Q: What chemical problem does this site pose?

A: The target, a Bacteroidota RNA polymerase sigma-70 factor, offers a largely helical surface where greasy side chains lie among charged ones, so a binder must accommodate both. Every structure and outcome here is computed rather than measured.

Q: Here are the sequences.

Target: MDVVLDLQHNEESFIQACVRNEKWAQKKLYEDYYGAMMPLCMRYTNNREDALDVLHEGFIKVFRNISKYKPGTSLNSWIRRIMVNTSIDYYRKMSRRRTEDLDAVFDVSSSDPDALSEMSAQEIIDALQLLTPAYRTVFNLYVIEGYPHKEIAKILNITESTSRSNLVKARTKLKNILLAKSKIYGE

Starting minibinder, the current lead: MEKLLKELEEAVEENGRLSQKDIKKILKDASNEEAKEVFNKAIEKMDDDEKIDAIASMIFFLKERQ

Computed backbone of the complex, before any changes:
């Protein structure tokens, strides 16, 4: 009990510093969550530059709305939801503008053992970025975020049937990409 | 680790899949190496579609843990 209350008090102090726009607190929040949120934004976008734009837009919303966060719950989950929602907004904007081909894939070179773990995540991100925005967005929302198809249909303004079909197509493409890489490397 | 694996195998038997809560529990209770080993054993008998979903979720939750 006492430990939980102490953690809530310390979190409240940090949150209030963010509310007051204290630069050390904003910098710490950005730095603490960048590593988790950047890969998330990359999963919803066509390239790293767009992911960075979404990430920074999301952090602007975090700082504007941080006073609404309820201490004692999960700050990570609260920030993550803002990032997911910002990524969905980006998807909606892209759907109206039709500005880029799926072939425009941002490639990230790797040079060390830490990259093996990042390369696995990056391999899936790269594969997702090869899909149509519709297929990858349904995959992200269903598989990673856990939304049922009924809710995805509402979020994306599509039918439940289309949501299910897009998931099947996304899984098929990812399976083919991942199996191809495994066979090439394992040979 | 044996207790966690048994719980996950029971979940797969009952539901045909691992839920996101199951995957997050692996990451909470185990090191990255132990988590990967337990996860791989738990998904062995799942169908391909459920495996792809589980693998993607695990990889991204691992990445977010950093």
């Amino acid at each position: 009990m006492d430990v939980v209350l102490d953690l809530q008090h310390n979190e409240e102090s940090f949150i209030q510093a963010c509310v007051r726009n204290e630069k050390w607190a904003q910098k710490k929040l950005y730095e603490d969550y960048y590593g988790a949120m950047m890969p998330l934004c990359m999963r919803y976008t066509n390239n790293r530059e767009d992911a960075l734009d979404v990430l920074h837009e999301g952090f602007i919303k975090v700082f504007r709305n941080i006073s609404k966060y309820k201490p004692g719950t999960s700050l990570n989950s609260w920030i993550r939801r803002i990032m997911v929602n910002t990524s969905i907004d980006y998807y909606r904007k892209m759907s109206r503008r039709r500005t880029e081909d799926l072939d425009a894939v941002f490639d990230v070179s790797s040079s060390d053992p830490d990259a093996l773990s990042e390369m696995s995540a990056q391999e899936i991100i790269d594969a997702l970025q090869l899909l149509t925005p519709a297929y990858r967005t349904v995959f992200n929302l269903y598989v990673i975020e856990g939304y049922p198809h009924k809710e995805i249909a509402k979020i994306l303004n599509i039918t439940e049937s289309t949501s299910r079909s897009n998931l099947v197509k996304a899984r098929t493409k990812l399976k083919n990409i991942l199996l191809a890489k495994s066979k090439i490397y394992g040979e | 680790m044996e207790k966690l694996l048994k719980e996950l195998e029971e979940a797969v038997e009952e539901n045909g899949r691992l839920s996101q809560k199951d995957i997050k529990k692996i990451l909470k209770d185990a090191s990255n190496e132990e988590a990967k080993e337990v996860f791989n054993k738990a998904i062995e008998k799942m169908d391909d579609d459920e495996k792809i979903d589980a693998i993607a979720s695990m990889i991204f939750f691992l990445k977010e843990r950093q």

With K63N, is the binder predicted to become less sticky?

A: No, about equally sticky. In the binder's fourth helix, Lys63 rests on the target's Pro39 and pairs with its Glu118. Asn63 touches the target's Ala121 instead, so that salt bridge seems dispensable. The current lead stays.

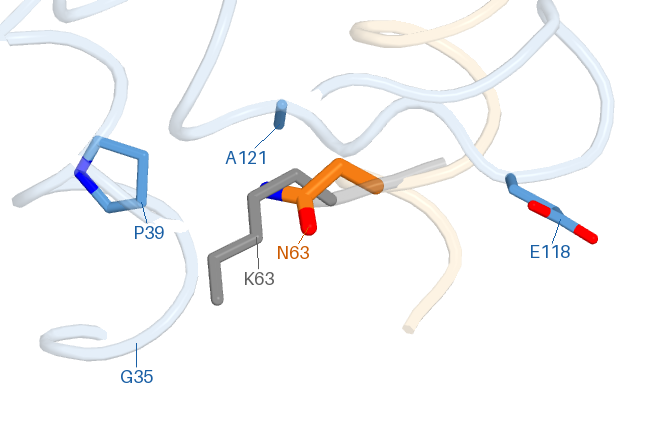
K63N near target Pro39, Glu118 and Ala121, with the old side chain gray, the new one orange and target residues blue. Throughout, dashed lines are the polar contacts of just the one model drawn; the text counts only contacts that most of the models share.

Q: Would E50D hurt the binder's grip?

A: No, predicted binding holds steady. Glu50 only grazes the target's Arg171, and the shorter Asp50 makes no lasting contact, so little is at stake. The swap is not kept.

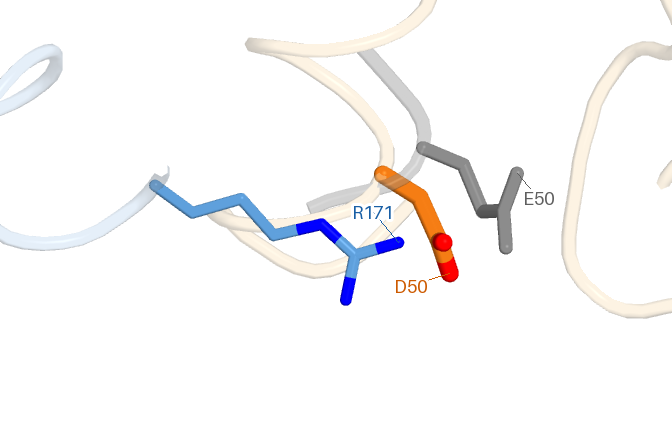
E50D beside target Arg171.

Q: Weaker or stronger: the binder with E64L?

A: Weaker, by prediction. Glu64, near the end of the fourth helix, forms salt bridges with the target's Arg43 and Arg80. Neutral leucine cannot, which may be why this candidate has no reliable placement.

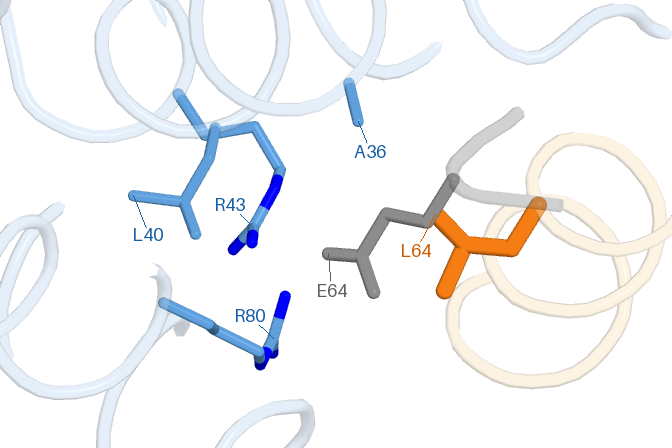
E64L with target Arg43 and Arg80.

Q: True or false: with K36S/F61D/E64R, the binder no longer binds as well as the current lead.

A: True, it is expected to bind far less well, and its position is uncertain. Lys36, in the third helix, and Phe61 only brush the target's Ser117 and Ile144, respectively, while Glu64's salt bridges are forfeited. This candidate alone cannot apportion the blame.

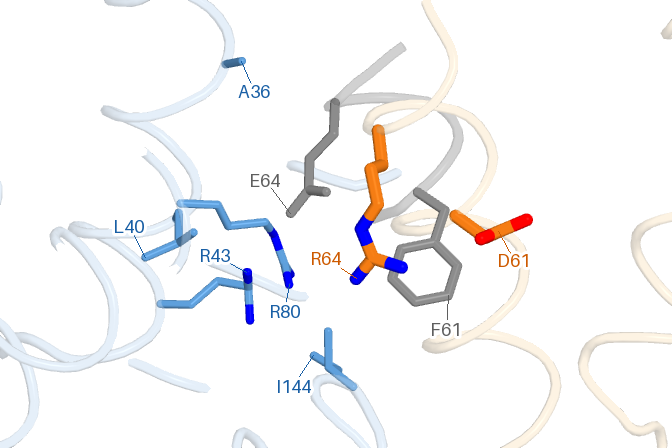
E64R and F61D with target Arg43, Arg80 and Ile144.

Q: Is E64R by itself a gain-of-affinity swap?

A: No, it reduces predicted affinity, again without a trustworthy pose. Like leucine, arginine cannot pair with the target's arginines, and it may repel them. The triple swap fares worse still, suggesting that its other changes add harm.

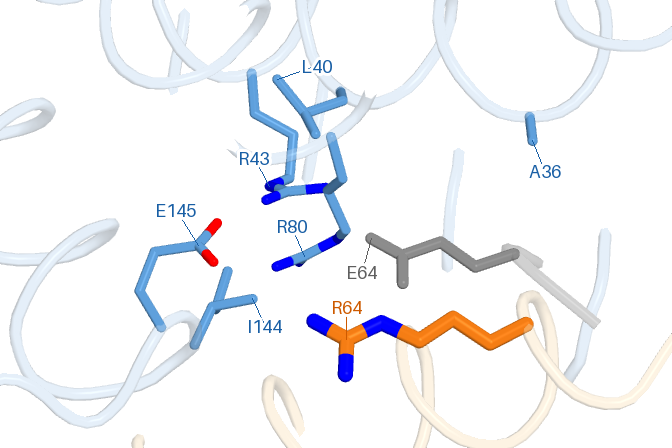
E64R with target Arg43 and Arg80.

Q: With D53S, does the binder become less sticky?

A: No, it is modelled as about equally sticky. Ser53 keeps Asp53's contact with the target's Val143 but loses the salt bridge to its Arg171, and binder Asp48 releases target Lys175. New packing by the binder's Ala56 and Ile59 may compensate. The current lead is unchanged.

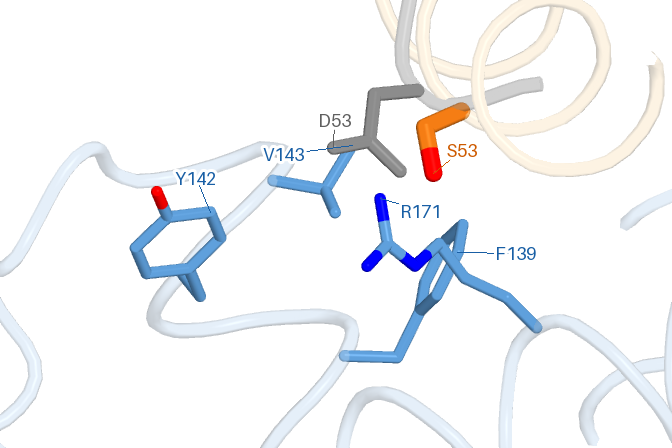
D53S with target Val143 and Arg171.

Q: Would K24R/A30E/I52F hurt the grip?

A: No, it greatly improves predicted binding, and this candidate becomes the current lead. Positions 24 and 30 make no stable target contact before or after. In the fourth helix, Ile52 leans only on the target's Lys175, whereas Phe52 also reaches its Phe139, Leu174 and Leu178. The binder's loop residue Arg17 gains hydrogen bonds to the backbone of target Tyr142 and Gly146, though some polar contacts elsewhere lapse. The ring filling a greasy patch is a plausible cause, but the swaps arrive together.

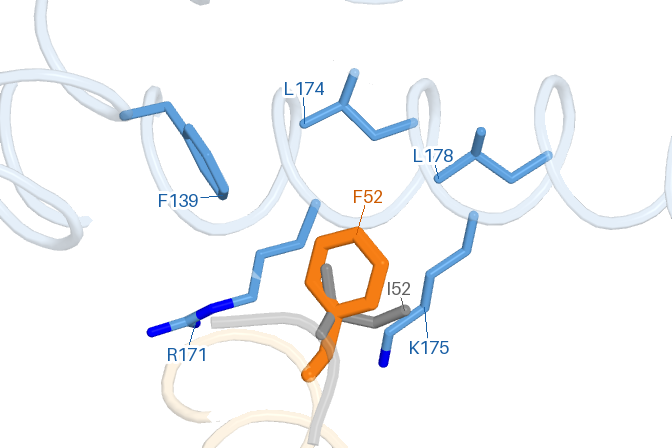
I52F with target Phe139, Leu174, Lys175 and Leu178.

Q: Weaker or stronger: F52E?

A: Much weaker in the prediction, with no dependable pose. Replacing the ring with a carboxylate probably puts charge against the target's Phe139 and leucines, which cannot make up for the water it would shed.

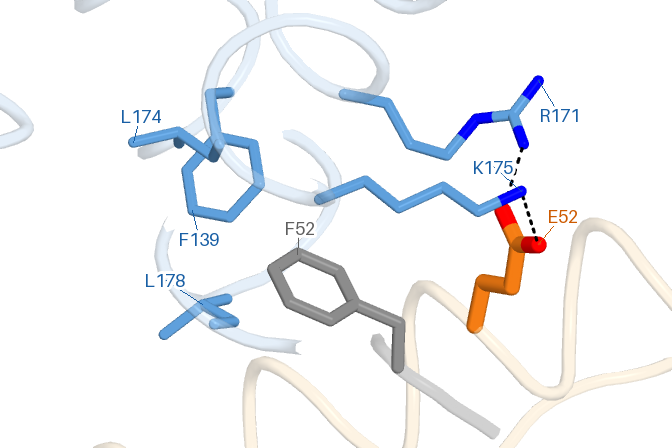
F52E with target Phe139, Leu174 and Leu178.

Q: True or false: with D48F/S57L/E64V, the binder falls behind the current lead.

A: True, its computed binding is far poorer. Phe48 and Leu57 turn glancing contacts into packing, on the target's Lys175 and Ile144 respectively, but Val64 abandons its Arg43 and Arg80. That fits the earlier losses at position 64, although no swap is isolated here.

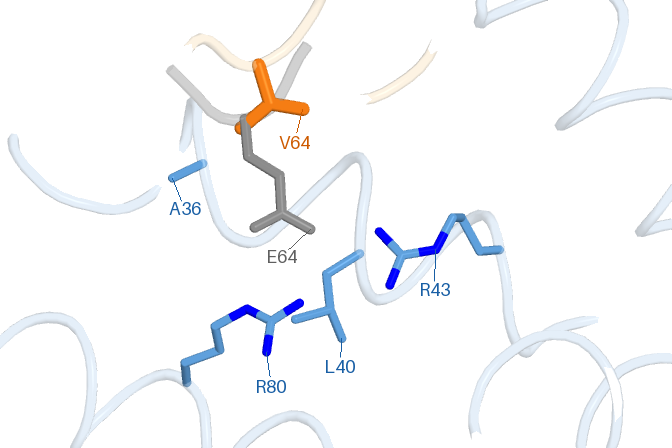
E64V with target Arg43 and Arg80.

Q: Is F60Y a gain-of-affinity swap?

A: No, predicted affinity drops sharply. Phe60, also in the fourth helix, nestles against the target's Arg43, Ala121, Ile124, Ile125, Leu128 and Ile144. Tyr60 hydrogen-bonds to that arginine but keeps only Ile144 among the greasy partners. The binder shifts, and its Arg17 loses the backbone bonds. The pocket seems to suit a ring without a hydroxyl.

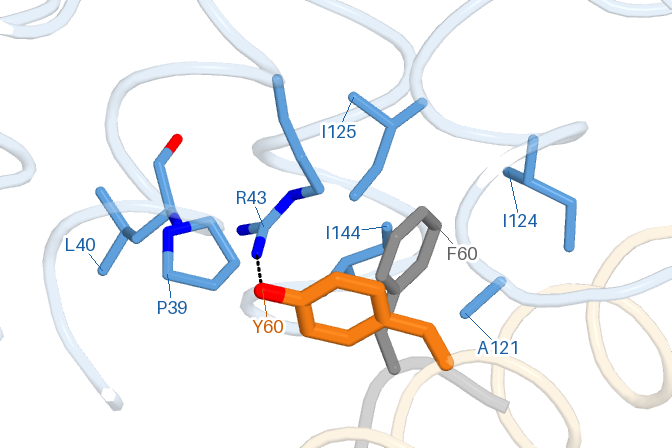
F60Y with target Arg43, Ala121, Ile124, Ile125 and Ile144.

Q: With F52I, does the binder become less sticky?

A: Yes, it is predicted to be far less sticky. Ile52 touches the target's Leu174 and Lys175 but misses its Phe139 and Leu178, and binder Asp49 loses a salt bridge to target Arg171. This lone reversal supports Phe52 as a major contributor to the earlier gain.

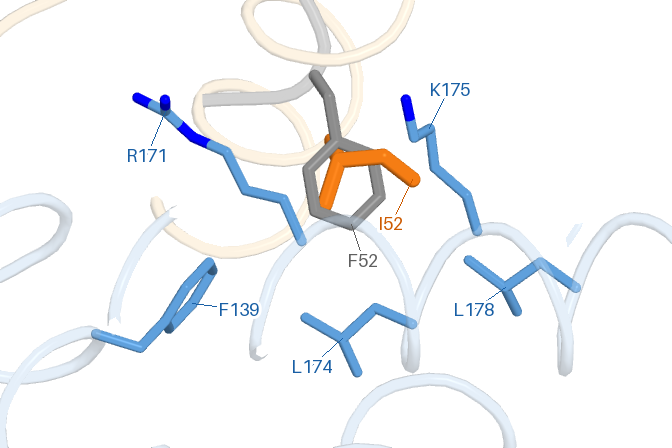
F52I with target Phe139, Leu174, Lys175 and Leu178.

Q: Would R17H/Q20Y/I59F hurt the grip?

A: Yes, it is expected to weaken binding. His17 still touches the target's Tyr142 but lacks Arg17's backbone bonds. Tyr20, in the second helix, lies against target Arg80 and Ile144, and Phe59 adds target Leu116 to Ile59's partners. The extra packing may not repay the lost bonds, and binder Arg24 now sits near the like-charged target Arg80.

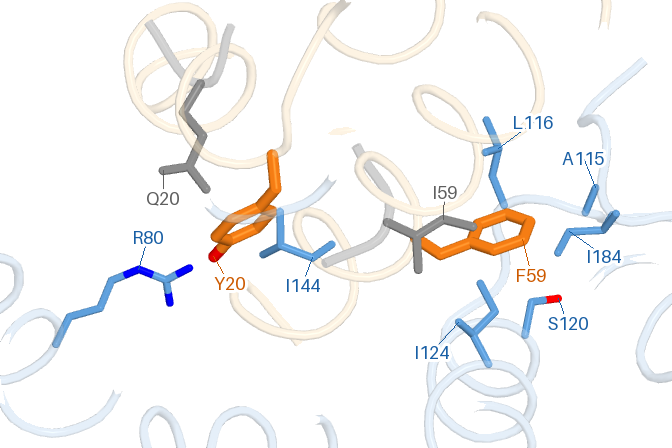
I59F and Q20Y with target Arg80, Leu116, Ile124 and Ile144.

Q: Weaker or stronger: E9L?

A: Much stronger, as modelled, and it becomes the current lead. Neither Glu9 nor Leu9, in the first helix, holds any contact with the target. Elsewhere, binder Gln20 gains a hydrogen bond to target Arg80 and settles against target Ile144, now bonding backbone to backbone. Leucine might steady the binder's fold, but the contacts do not explain so large a gain.

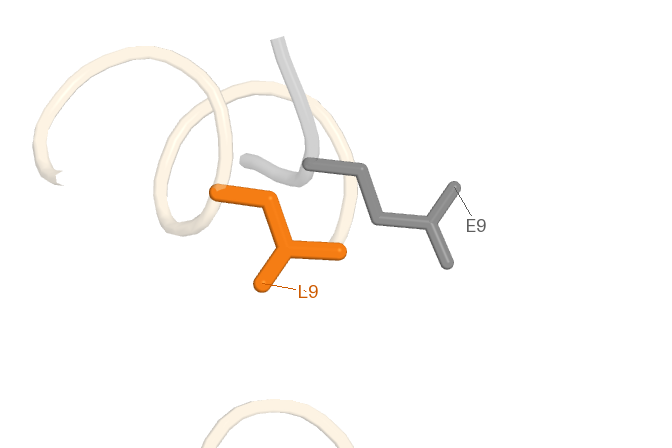
E9L, with no target residue close enough to be drawn.

Q: True or false: with Q20M/K63V/E64R, the binder no longer matches the current lead.

A: True, it is predicted to bind much less well. Met20 keeps the packing on the target's Ile144 but loses Gln20's hydrogen bonds, Val63 scarcely reaches the target's Ala121, and Arg64 finds no partner. E64R is harmful alone in the starting design, making it a suspect, though the others may contribute.

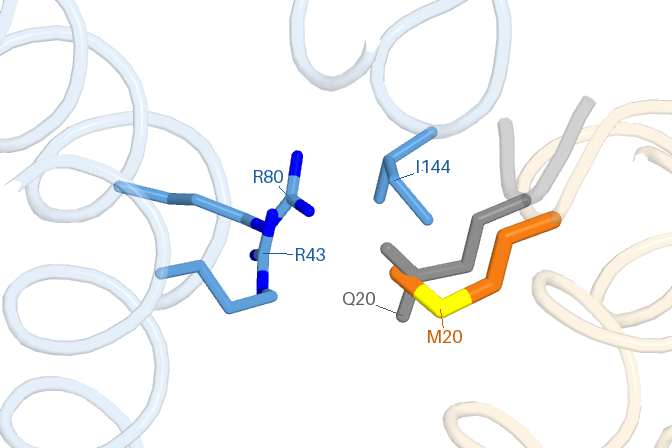
Q20M with target Arg43, Arg80 and Ile144.

Q: Is Q20I/I59M/F60D a gain-of-affinity combination?

A: No, computed affinity falls steeply, and no convincing pose emerges. Ile20 cannot make Gln20's side-chain hydrogen bond, Met59 alters a residue packed on the target's Met119, Ala121 and Ile124, and Asp60 puts charge where Phe60 meets mostly greasy partners. That would fit the tyrosine result, but the effects cannot be separated.

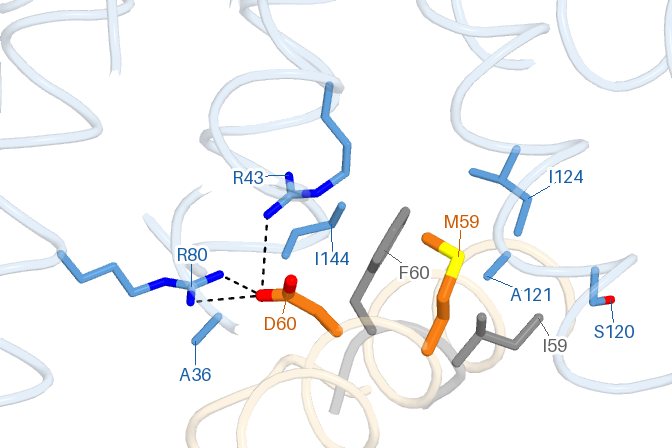
F60D and I59M with target Arg43, Ala121, Ile124 and Ile144.

Q: With Q20L/E30Q/F52L, does the binder become less sticky?

A: No, about equally sticky by prediction, so the current lead stays. Leu20 loses the bond to the target's Arg80 but makes backbone bonds with its Val143 and Ile144. Position 30 remains out of contact. Leu52 retains only target Arg171 and Lys175, and binder Glu64 releases target Arg80. The contacts do not explain why leucine is tolerated at 52 when isoleucine is not; its different branching or the accompanying swaps may help.

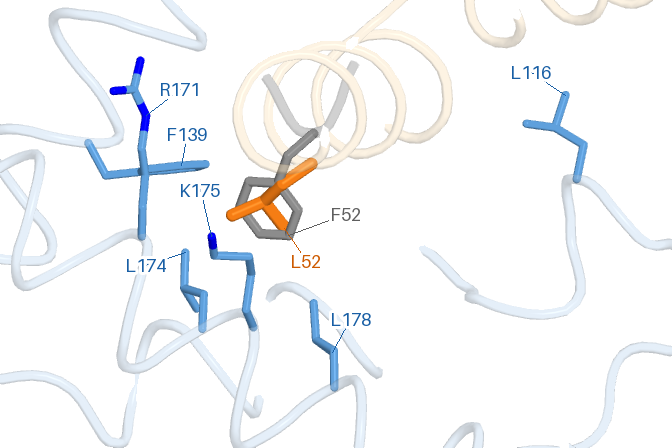
F52L with target Phe139, Arg171, Leu174, Lys175 and Leu178.

Q: Would R17F/R24K/D48H hurt the grip?

A: Yes, predicted binding weakens greatly. Arg17 bonds to the backbone of the target's Tyr142, Gly146 and Tyr147, whereas Phe17 loses touch. Lys24 gives up Arg24's contact with target Arg80, and His48, like Asp48, only skims target Lys175. The binder shifts, and its Gln20 and Ser57 lose hydrogen bonds. Removing the arginine anchor is a plausible cause, though it is never tested alone.

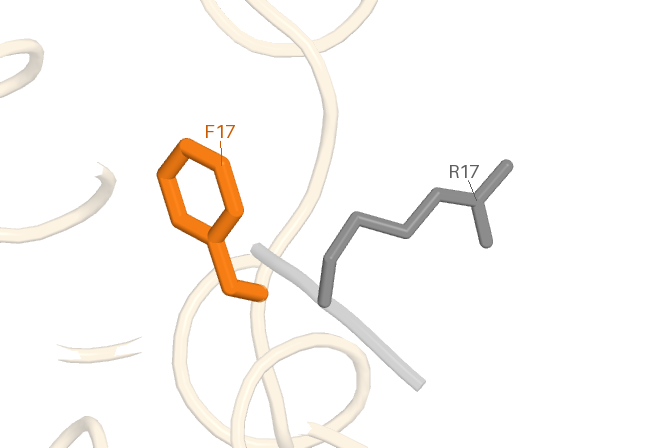
R17F, with the old binder laid onto the new pose and no target residue close enough to be drawn.

Q: Which design comes out best overall?

A: The one carrying E9L/K24R/A30E/I52F, which has a confidently modelled interface and is predicted to bind far better than the start.

Its sequence: MEKLLKELLEAVEENGRLSQKDIRKILKDESNEEAKEVFNKAIEKMDDDEKFDAIASMIFFLKERQ

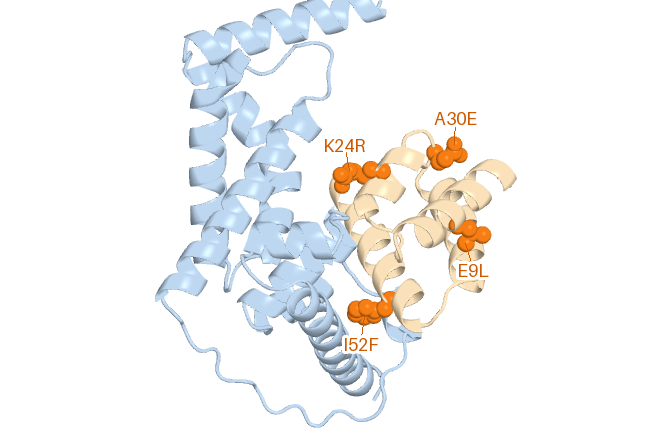
The whole final complex, with the target pale blue, the binder pale orange and side chains that differ from the start as orange spheres.

Q: What does this target want from a binder?

A: The predictions favor a helix presenting greasy side chains and a well-placed acid. Binder position 60 suits phenylalanine against the target's Ala121, Ile124, Ile125 and Ile144, with Ile59 alongside. Position 52 suits phenylalanine against target Phe139, Leu174 and Leu178, although leucine passes in one combination. Position 64 suits glutamate facing target Arg43 and Arg80.

Leucine at binder position 9 is favored despite lying off the interface. On less direct evidence, so is Arg17, bonding to the target's backbone around Tyr142 and Gly146. Positions 50, 53 and 63 tolerate the swaps tried in the starting design, so not every salt bridge appears essential.

The predictions argue against glutamate or isoleucine at 52, a hydroxyl or probably a charge at 60, and a greasy or positive side chain at 64.